The target is a MerR family DNA-binding transcriptional regulator from Planctomycetota, and the binder is an antibody Fv. Every structure and every outcome below is computed by a structure prediction model; no assay has measured any of it.

Target sequence: MLGLEAFVRVKQAAAMLGVSPNTIRAWGADGKIPEYRHPVNNYRLYKLADLEKLLRQLEKSVSRISPTERRPKSR

Starting design, heavy chain (H:) and light chain (L:): VH: QVQLVQSGGGLVKPGGSLRLSCAASGFTFSKQRMSWIRQAPGKGLEWVSDIYQDGNKKEYADFVKGRLTISRDNVKNSMYLHMNSLRVEDTAVYYCARFFIGFDVWGQGTLVTVSA VL: EIVMTQSPGTLSLSPGETATLSCRASQMIEFNFVAWYQQRRGQAPRLLIYGASNRYTDTPDRFRGSGSGTDFILTISRLEPEDFAVYYCQYFYSPPLTFGQGTKLEIK

Here is the predicted structure of the unmutated complex.
């Protein structure tokens, strides 16, 4: 169904993830997040679902790089 | 894993003050916008306030104007709601939540009761 | 300010039935920034649907969001006992972040 997908532009994606707009553009260019183009004005667009997946991946990385908290038995 | 744990709350008389706390773990707190939402007994959800990632920008609902102050400490991974000049109609469960694609992570709620 | 109006106020159904909950916005919502939450008695709300139609993590696939513009629907197929709760829709873009009044889904 047309219009069901929720997209955001670069500035909003950046604000949602707490990074700069240039970081979002770089992630789109590197394929870290899928990037779409608006059919009329060619703006970069990002799906909310893809941003959700990326945030979950970043959260896992934060847990692994906490050097003062090691839990050898927690798998 | 990703978790918000709340503390504070209690019973106060009209005109009184309280400070609510919300401690975050399992995500990069300093990169996430945070919010307070409240719910009066038997009523619906009502947005109260937001605070942006660095604490420099804040938003408040009209009904709290000048009485509530939101703040955050990104070193302690904690957010606060300082409540002043409390009224009986401020009686509610107060939730902290992460502001992302929705309020996707919620604290357990803290009851504030304002009663003579 | 965008006002979100839910209907019905209360919906009485039996397990196994399908629930249809409506949420109407007072103006057109671009980019479908509508969220749906479930609140079971005595618990904090939990996010079910974001962006009108995306299921959040651990939302069962019997929950389906749809709609665009001003009219949004939450459909819950094959109702289970734990689904009898209060449901809120929400405009989720810019303050004020208004919630609907809620729809209570109760056992008939």
């Amino acid at each position: 169904m047309l219009g069901l997908e929720a997209f955001v532009r670069v500035k909003q994606a950046a604000a949602m993830l707490g990074v700069s707009p240039n970081t979002i553009r770089a992630w789109g260019a590197d394929g870290k997040i899928p990037e779409y183009r608006h059919p009329v004005n060619n703006y970069r667009l990002y799906k909310l679902a893809d941003l959700e997946k990326l945030l979950r991946q970043l959260e896992k990385s934060v847990s692994r790089i906490s050097p003062t908290e090691r839990r050898p038995k927690s798998r | 894993q990703v978790q918000l744990v709340q503390s504070g709350g209690g019973l106060v008389k009209p005109g009184g003050s309280l400070r609510l706390s919300c401690a975050a773990s399992g995500f990069t707190f300093s990169k996430q916008r945070m919010s307070w939402i409240r719910q009066a007994p038997g009523k619906g959800l009502e947005w109260v306030s937001d605070i942006y990632q660095d604490g420099n920008k804040k938003e408040y609902a009209d009904f709290v104007k000048g009485r509530l102050t939101i703040s955050r400490d990104n070193v302690k991974n904690s957010m606060y709601l300082h409540m002043n000049s409390l009224r009986v109609e401020d009686t509610a469960v107060y939730y902290c939540a992460r502001f992302f694609i929705g309020f996707d992570v919620w604290g357990q709620g803290t009851l504030v009761t304002v009663s003579a | 300010e965008i006002v979100m109006t839910q209907s019905p106020g209360t919906l009485s159904l039996s397990p196994g039935e399908t629930a249809t909950l409506s949420c109407r916005a007072s103006q057109m919502i671009e980019f479908n920034f509508v969220a749906w939450y479930q609140q079971r008695r005595g618990q904090a709300p939990r996010l079910l649907i974001y962006g009108a139609s995306n299921r959040y993590t651990d939302t069962p696939d019997r929950f389906r969001g749809s709609g665009s513009g001003t009219d949004f629907i939450l459909t819950i197929s094959r109702l289970e006992p734990e689904d009898f709760a209060v449901y809120y829709c929400q405009y989720f873009y810019s303050p004020p972040l208004t919630f609907g009044q809620g729809t209570k889904l109760e056992i008939k």

Numbering runs sequentially along each chain shown. Residues prefixed H: or L: belong to the binder; residues without a prefix belong to the target.

In the starting model, the binder sits across helical surfaces of the target and the loops beside them. H:Phe100 rests in a mostly greasy patch of Met16, Leu17, Leu51 and Leu55, with Glu52 at hand. H:Ile101 and L:Tyr50 cover Leu48 and Glu52, and L:Tyr50 also hydrogen-bonds to Glu52. H:Arg98 forms a salt bridge with Glu59, which H:Phe27 also touches. Around this core, H:Gln53 hydrogen-bonds to the backbone of Ala15, L:Asn32 to that of Gly3 and L:Ser53 to that of Leu4. L:Phe33 lies on Val8 and Leu48, L:Tyr56 on Glu52, L:Tyr93 on Gln12, and L:Thr57 against Arg56.

This design is the first reference. Each candidate is compared with the reference of its moment.

## Candidate 1

The edits are H:G26H, H:Q53S and L:N54F. H:Gly26 makes slight contact with Glu59, L:Asn54 makes slight contact with Ala49, and the H:Gln53 side chain hydrogen-bonds to the backbone of Ala15.

In this model, the three edits together appear to leave the binder much worse at binding the target. The reference stands. The new side chains have no dependable placement, so no contacts can be read. Serine's shorter side chain may fail to reach Ala15, but the trio cannot be separated.

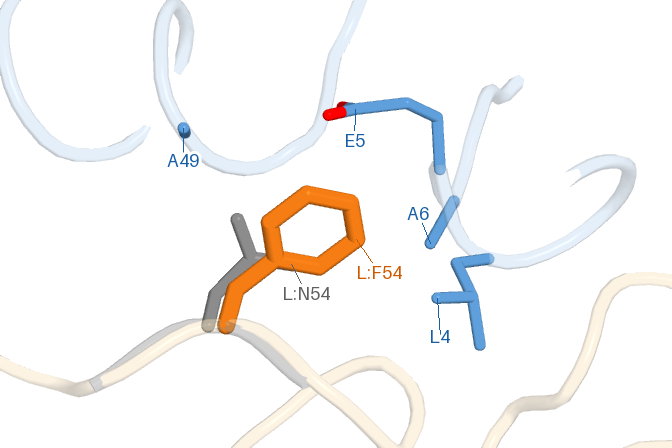
L:N54F laid onto the earlier pose, near Leu4, Glu5, Ala6 and Ala49, with the old side chain gray, the new one orange and the target's residues blue. The close-ups each come from a single predicted structure, whose polar contacts are dashed; the text counts only contacts that most of the models share.

## Candidate 2

The single edit is L:Y50W. L:Tyr50 lies against Leu48, Ala49 and Glu52 and hydrogen-bonds to Glu52.

L:Y50W is expected to weaken binding severely, and the reference stays. The model gives no reliable position for the tryptophan. It keeps an aromatic ring but is bulkier and lacks tyrosine's hydroxyl, which probably matters beside Glu52.

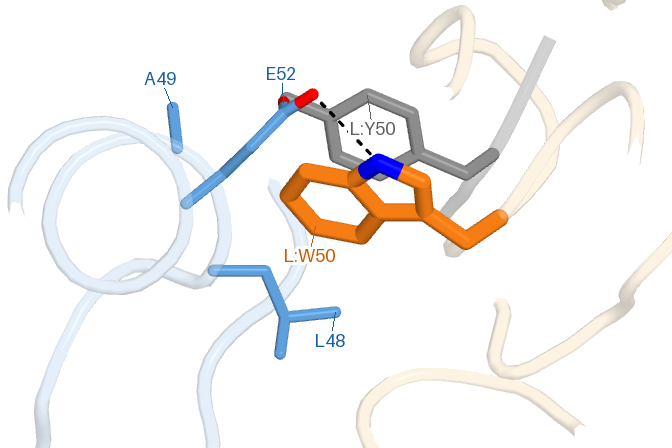
L:Y50W beside Leu48, Ala49 and Glu52.

## Candidate 3

The edits are H:Q32H, H:I101K and L:S53F. H:Gln32 lightly touches Met16, Leu17 and Leu55; H:Ile101 packs against Leu48 and Glu52; L:Ser53 hydrogen-bonds to the backbone of Leu4.

Computed for this trio: much weaker binding to the target. The reference is unchanged. The edited residues cannot be placed with any certainty. One plausible cost is lysine's charge next to greasy Leu48, though any of the edits could be to blame.

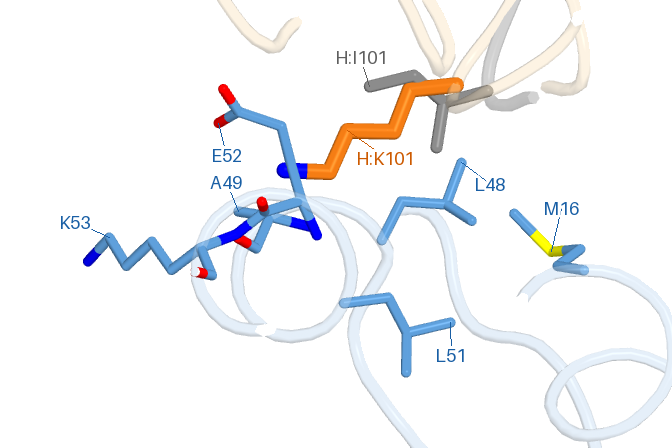
H:I101K laid onto the earlier pose, near Met16, Leu48, Ala49, Leu51, Glu52 and Lys53.

## Candidate 4

The edits are H:K31T, H:F100R and L:F31W. H:Lys31 brushes Met16, Leu17, Gly18 and Val19, and L:Phe31 brushes Ala6 and Phe7. H:Phe100 fills the patch formed by Met16, Leu17, Leu51, Glu52 and Leu55.

Against the target, this form is predicted to perform worse than the reference, which is kept. The contacts of the new residues remain unresolved. Arginine would bring a charge into a largely greasy patch, a likely but unisolated cause.

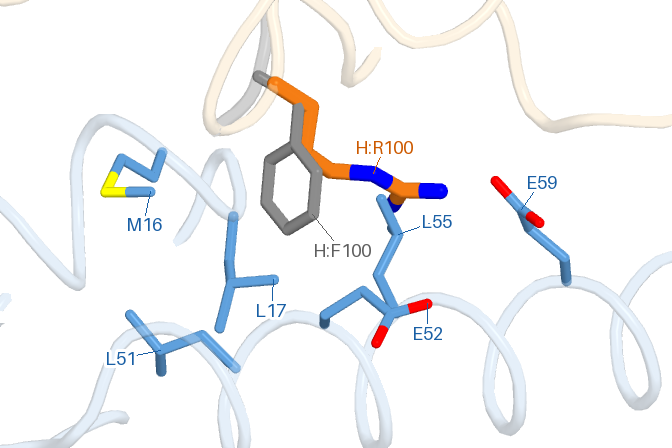
H:F100R laid onto the earlier pose, near Met16, Leu17, Leu51, Glu52, Leu55 and Glu59.

## Candidate 5

The edits are H:F100L, H:I101L and L:T57K. H:Phe100 and H:Ile101 hold the positions already described, while L:Thr57 packs on Arg56 and hydrogen-bonds to both Glu52 and Arg56.

In this model, the combination appears to leave the binder much worse at binding the target, so the reference remains. No trustworthy view of the new contacts emerges. Lysine beside Arg56 sets two positive charges close together, which may contribute; the two leucines are equally open to suspicion.

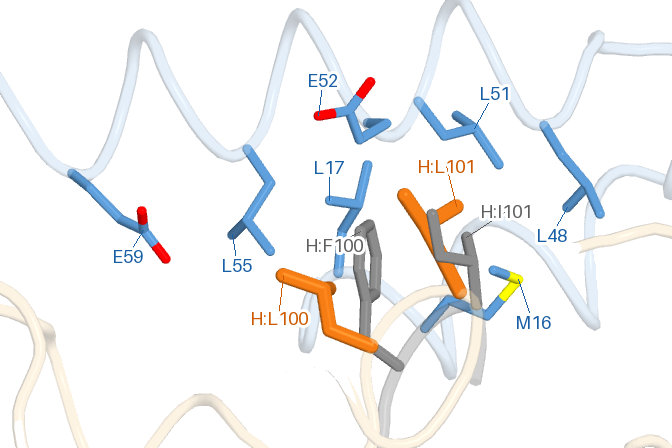
H:F100L and H:I101L laid onto the earlier pose, near Met16, Leu17, Leu48, Leu51, Glu52, Leu55 and Glu59.

## Candidate 6

The edits are H:I101F and L:Y93W. H:Ile101 packs on Leu48 and Glu52; L:Tyr93 packs on Gln12.

The pair is expected to weaken binding by a wide margin, and the reference holds. Neither new side chain is placed reliably. Both are larger than what they replace, so crowding is a reasonable guess, without showing which edit matters more.

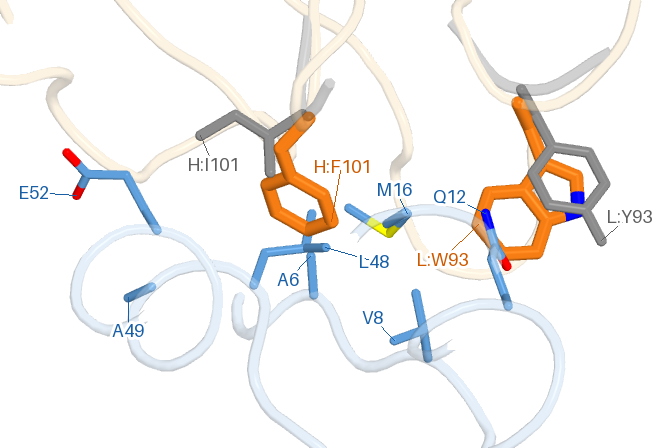
H:I101F and L:Y93W laid onto the earlier pose, near Ala6, Val8, Gln12, Met16, Leu48, Ala49 and Glu52.

## Candidate 7

The edits are H:T28A and H:I101V. H:Thr28 has only a faint touch on Val62, while H:Ile101 packs on Leu48 and Glu52.

Computed for H:T28A with H:I101V: tighter binding to the target, by a plain margin. Both edits carry forward into a new reference. H:Ala28 has no lasting contact, while H:Val101 still covers Leu48 and Glu52. Valine, slightly smaller but still greasy, seems to suit this spot, though the gain cannot be divided between the edits.

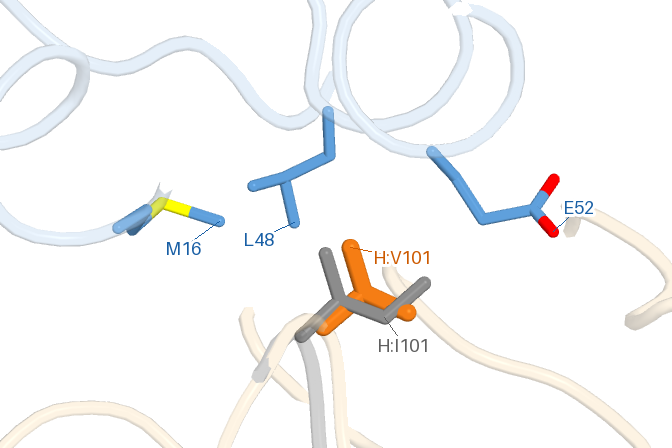
H:I101V beside Met16, Leu48 and Glu52.

## Candidate 8

The edits are H:Q32E and L:F33W. H:Gln32 lightly touches Met16 and Leu55; L:Phe33 packs on Val8 and Leu48.

Against the target, the double edit is predicted to perform far worse than the reference, which does not change. The new contacts are too uncertain to describe. Glutamate would put a negative charge near greasy Met16 and Leu55, a possible penalty, but the bulkier tryptophan may be responsible instead.

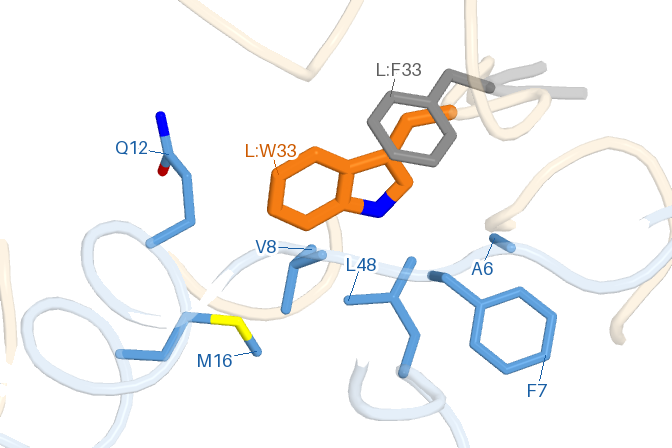
L:F33W near Ala6, Phe7, Val8, Gln12, Met16 and Leu48.

## Candidate 9

The single edit is L:Y50I. In the current reference, L:Tyr50 packs on Leu48, Ala49 and Glu52.

In this model, L:Y50I appears to leave the binder worse at binding the target, and the reference stays. The isoleucine has no settled placement. It offers grease without an aromatic ring or a hydroxyl, and that loss probably hurts beside Glu52.

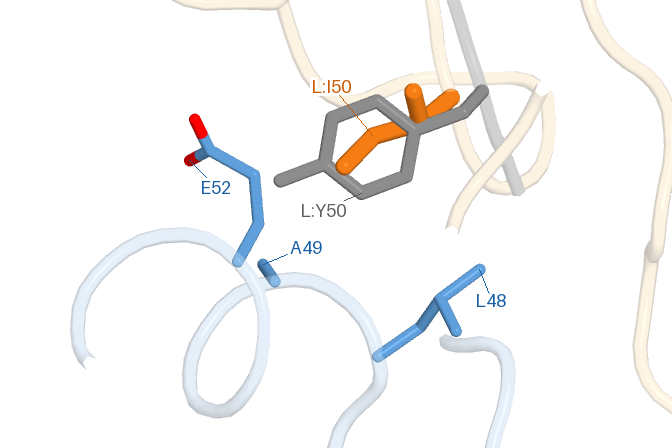
L:Y50I beside Leu48, Ala49 and Glu52.

## Candidate 10

The edits are H:Y52R, H:V101T and L:F33L. H:Tyr52 has no lasting target contact, H:Val101 packs on Leu48 and Glu52, and L:Phe33 packs on Val8 and Leu48.

The trio is expected to weaken binding, so none of it is carried forward. H:Arg52 now packs on Ala15, and H:Thr101 keeps both of its predecessor's neighbors. L:Leu33 keeps Val8 but loses Leu48, perhaps because it is smaller than phenylalanine. Elsewhere, H:Gln53 gains contact with Gly18 and a hydrogen bond to the backbone of Met16, and L:Glu30 bonds to His38. Against that, H:Lys31 leaves Gly18, L:Tyr56 leaves Glu52, and L:Thr57 loses its bond to Glu52.

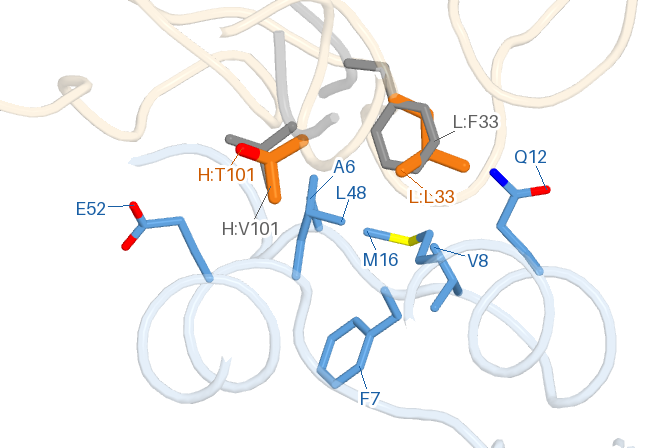
L:F33L and H:V101T near Ala6, Phe7, Val8, Gln12, Met16, Leu48 and Glu52.

## Candidate 11

The single edit is L:Y50R. L:Tyr50 still packs on Leu48, Ala49 and Glu52.

Computed for L:Y50R: much weaker binding to the target. The reference is retained. The arginine's position is not resolved. A positive charge near Glu52 might look attractive, but it apparently does not make up for the missing aromatic ring.

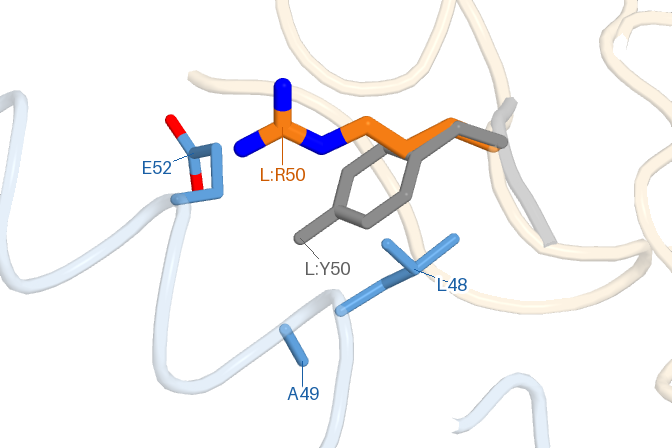
L:Y50R laid onto the earlier pose, beside Leu48, Ala49 and Glu52.

## Candidate 12

The edits are H:G26R, L:V34L and L:Y93R. H:Gly26 and L:Val34 have no lasting target contact, and L:Tyr93 makes only slight contact with Gln12.

Against the target, the triple edit is predicted to perform better than the reference, plainly so. All three edits carry forward. H:Arg26 lightly touches Glu59 and Ser63, while L:Leu34 and L:Arg93 have no stable contact. L:Phe31 now packs on Leu4, Glu5 and Ala6, but H:Lys31 loses Gly18, H:Val101 loses Leu48 and L:Phe33 loses Val8. Opposite charges at H:Arg26 and Glu59 may help a little; these mixed contacts do not settle the cause.

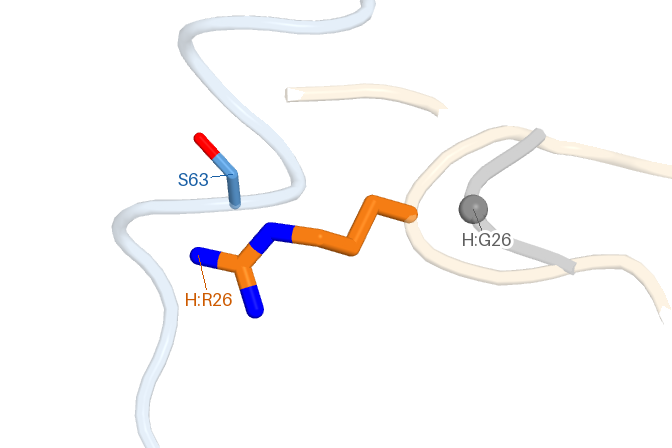
H:G26R beside Ser63.

## Candidate 13

The single edit is H:Q53Y. The H:Gln53 side chain hydrogen-bonds to the backbone of Ala15.

In this model, H:Q53Y appears to leave the binder much worse at binding the target, and the reference stays. H:Tyr53 packs on Ala15 and Gly18 but loses the hydrogen bond. H:Lys31 regains Gly18 and H:Val101 regains Leu48, while L:Phe31 leaves Leu4. The lost polar contact is a likely part of the cost, though it hardly explains so large a drop alone.

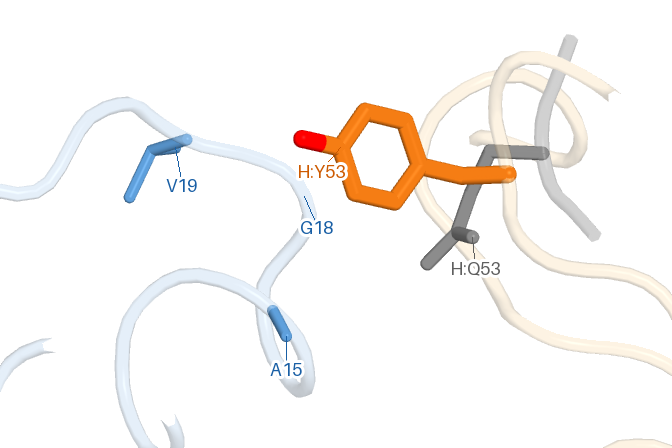
H:Q53Y near Ala15, Gly18 and Val19.

## Candidate 14

The edits are H:Q32Y, H:F100G and H:V101L. H:Gln32 lightly touches Met16, Leu17 and Leu55. H:Phe100 fills its patch from Met16 to Leu55, and H:Val101 packs on Glu52.

The trio is expected to weaken binding drastically, leaving the reference in place. The model offers no firm view of the new contacts. Glycine has no side chain to cover the patch, probably a serious loss, although the other edits may add to it.

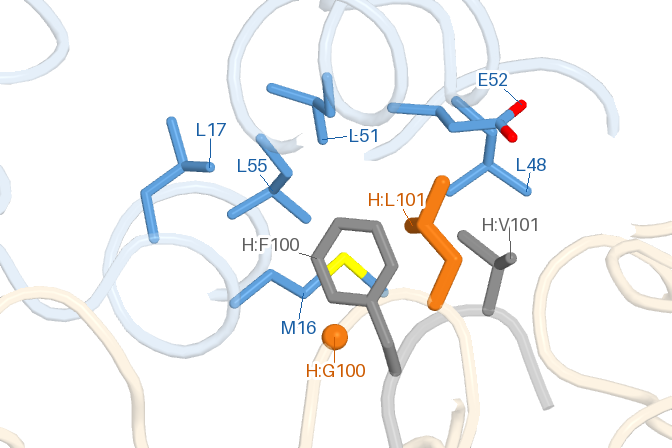
H:V101L and H:F100G near Met16, Leu17, Leu48, Leu51, Glu52 and Leu55.

## Candidate 15

The single edit is L:T57W. L:Thr57 packs on Arg56 and hydrogen-bonds to Arg56 and Glu52.

Computed for L:T57W: tighter binding to the target, a plain improvement. The edit carries forward. L:Trp57 gives up both hydrogen bonds but still packs on Arg56. H:Lys31 returns to Gly18, and L:Asn32 packs on Leu48 and hydrogen-bonds to the backbone of Glu5, while L:Phe31 leaves Leu4. A broad aromatic surface against positively charged Arg56 is a plausible source of the gain.

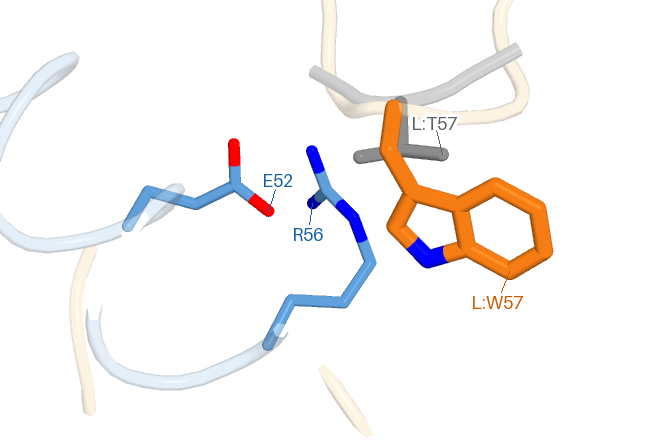
L:T57W beside Glu52 and Arg56.

## Candidate 16

The edits are H:F27Y, H:F100Y and L:Y56F. H:Phe27 packs on Glu59, H:Phe100 on Met16, Leu17, Leu51, Glu52 and Leu55, and L:Tyr56 on Glu52.

Against the target, this form is predicted to perform far worse than the reference, which is kept. None of the new side chains is placed dependably. At H:100, tyrosine would bring a polar hydroxyl to a mostly greasy patch, one possible cause among the three edits.

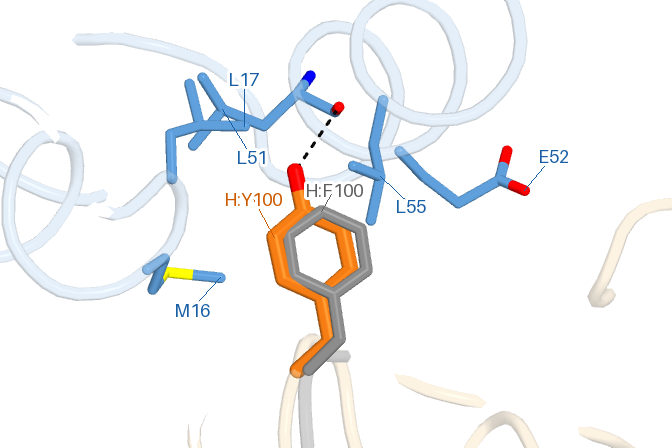
H:F100Y near Met16, Leu17, Leu51, Glu52 and Leu55.

## Candidate 17

The edits are L:E30D, L:Y50Q and L:G51D. L:Glu30 has no lasting contact and L:Gly51 only brushes Leu48. L:Tyr50 packs on Leu48, Ala49 and Glu52, and again hydrogen-bonds to Glu52.

In this model, the three edits appear to leave the binder much worse at binding the target, and the reference holds. The new contacts stay undefined. Glutamine is polar but has no aromatic ring, a likely loss at L:50 that the accompanying edits keep from being certain.

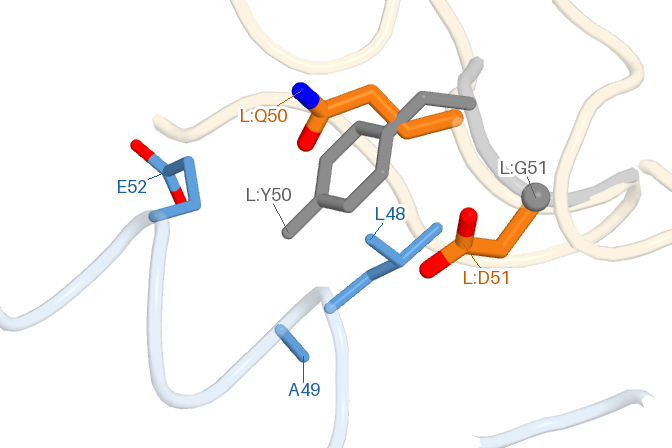
L:Y50Q and L:G51D laid onto the earlier pose, beside Leu48, Ala49 and Glu52.

## Candidate 18

The edits are H:R26V, H:F100I and L:N32R. H:Arg26 lightly touches Ser63, and H:Phe100 covers its usual patch. L:Asn32 packs on Ala6 and Leu48 and hydrogen-bonds to the backbones of Glu5 and Phe7.

The trio is expected to weaken binding strongly, so the reference stays. H:Val26 lightly touches Val62. H:Ile100 keeps Met16 and Leu55 but loses Leu17, Leu51 and Glu52. L:Arg32 packs on Glu5 and keeps only the bond to Phe7's backbone, and H:Val101 leaves Glu52. Isoleucine's smaller, non-aromatic side chain probably covers the patch less well, though the edits are not separated.

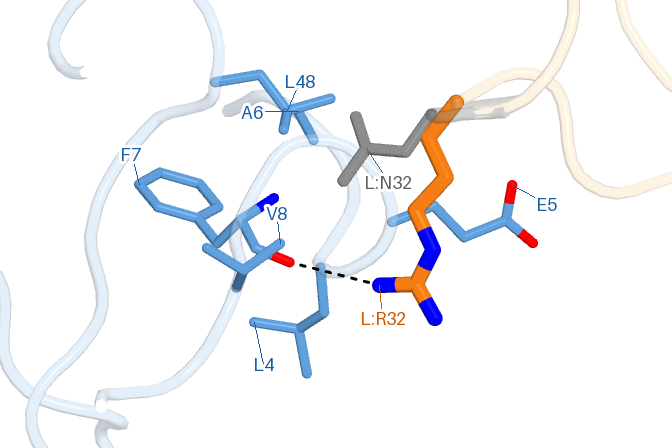
L:N32R near Leu4, Glu5, Ala6, Phe7, Val8 and Leu48.

## The overall best

The best design is the reference reached at candidate 15. It carries H:G26R, H:T28A, H:I101V, L:V34L, L:T57W and L:Y93R, and is predicted to bind far better than the start.

Final design: VH: QVQLVQSGGGLVKPGGSLRLSCAASRFAFSKQRMSWIRQAPGKGLEWVSDIYQDGNKKEYADFVKGRLTISRDNVKNSMYLHMNSLRVEDTAVYYCARFFVGFDVWGQGTLVTVSA VL: EIVMTQSPGTLSLSPGETATLSCRASQMIEFNFLAWYQQRRGQAPRLLIYGASNRYWDTPDRFRGSGSGTDFILTISRLEPEDFAVYYCQYFRSPPLTFGQGTKLEIK

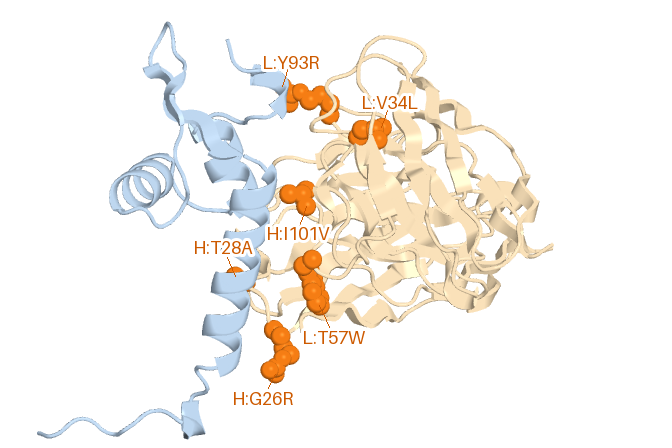
The whole final complex, with the target pale blue, the binder pale orange and the side chains that differ from the start shown as orange spheres.

## What this target wants from a binder

The predictions favor a large aromatic side chain at H:100, over the greasy patch of Met16, Leu17, Leu51 and Leu55. Arginine, leucine, glycine, tyrosine and isoleucine all appear in weaker candidates there, always with other edits, so phenylalanine is the well-supported choice rather than a proven one. Next to it, H:101 seems to suit compact, greasy valine; lysine, leucine, phenylalanine and threonine all come in losing combinations.

The firmest lesson is at L:50. Tyrosine offers both a ring and a hydroxyl to Leu48, Ala49 and Glu52, and tryptophan, isoleucine and arginine each lose on their own. H:53 favors glutamine, whose side chain reaches the backbone of Ala15; tyrosine alone is much worse. At L:57, tryptophan against Arg56 is the one gain tied to a single edit, while lysine there sits in a losing group.

The predictions also favor keeping H:Arg98 paired with Glu59 and L:Asn32 bonded to the backbones of Glu5 and Phe7, though H:98 is never varied and L:32 only in company. Arginine at H:26 and L:93 is tolerated and perhaps helpful. What to avoid is charge or lost bulk over the greasy patch, the loss of tyrosine at L:50, and a positive charge facing Arg56.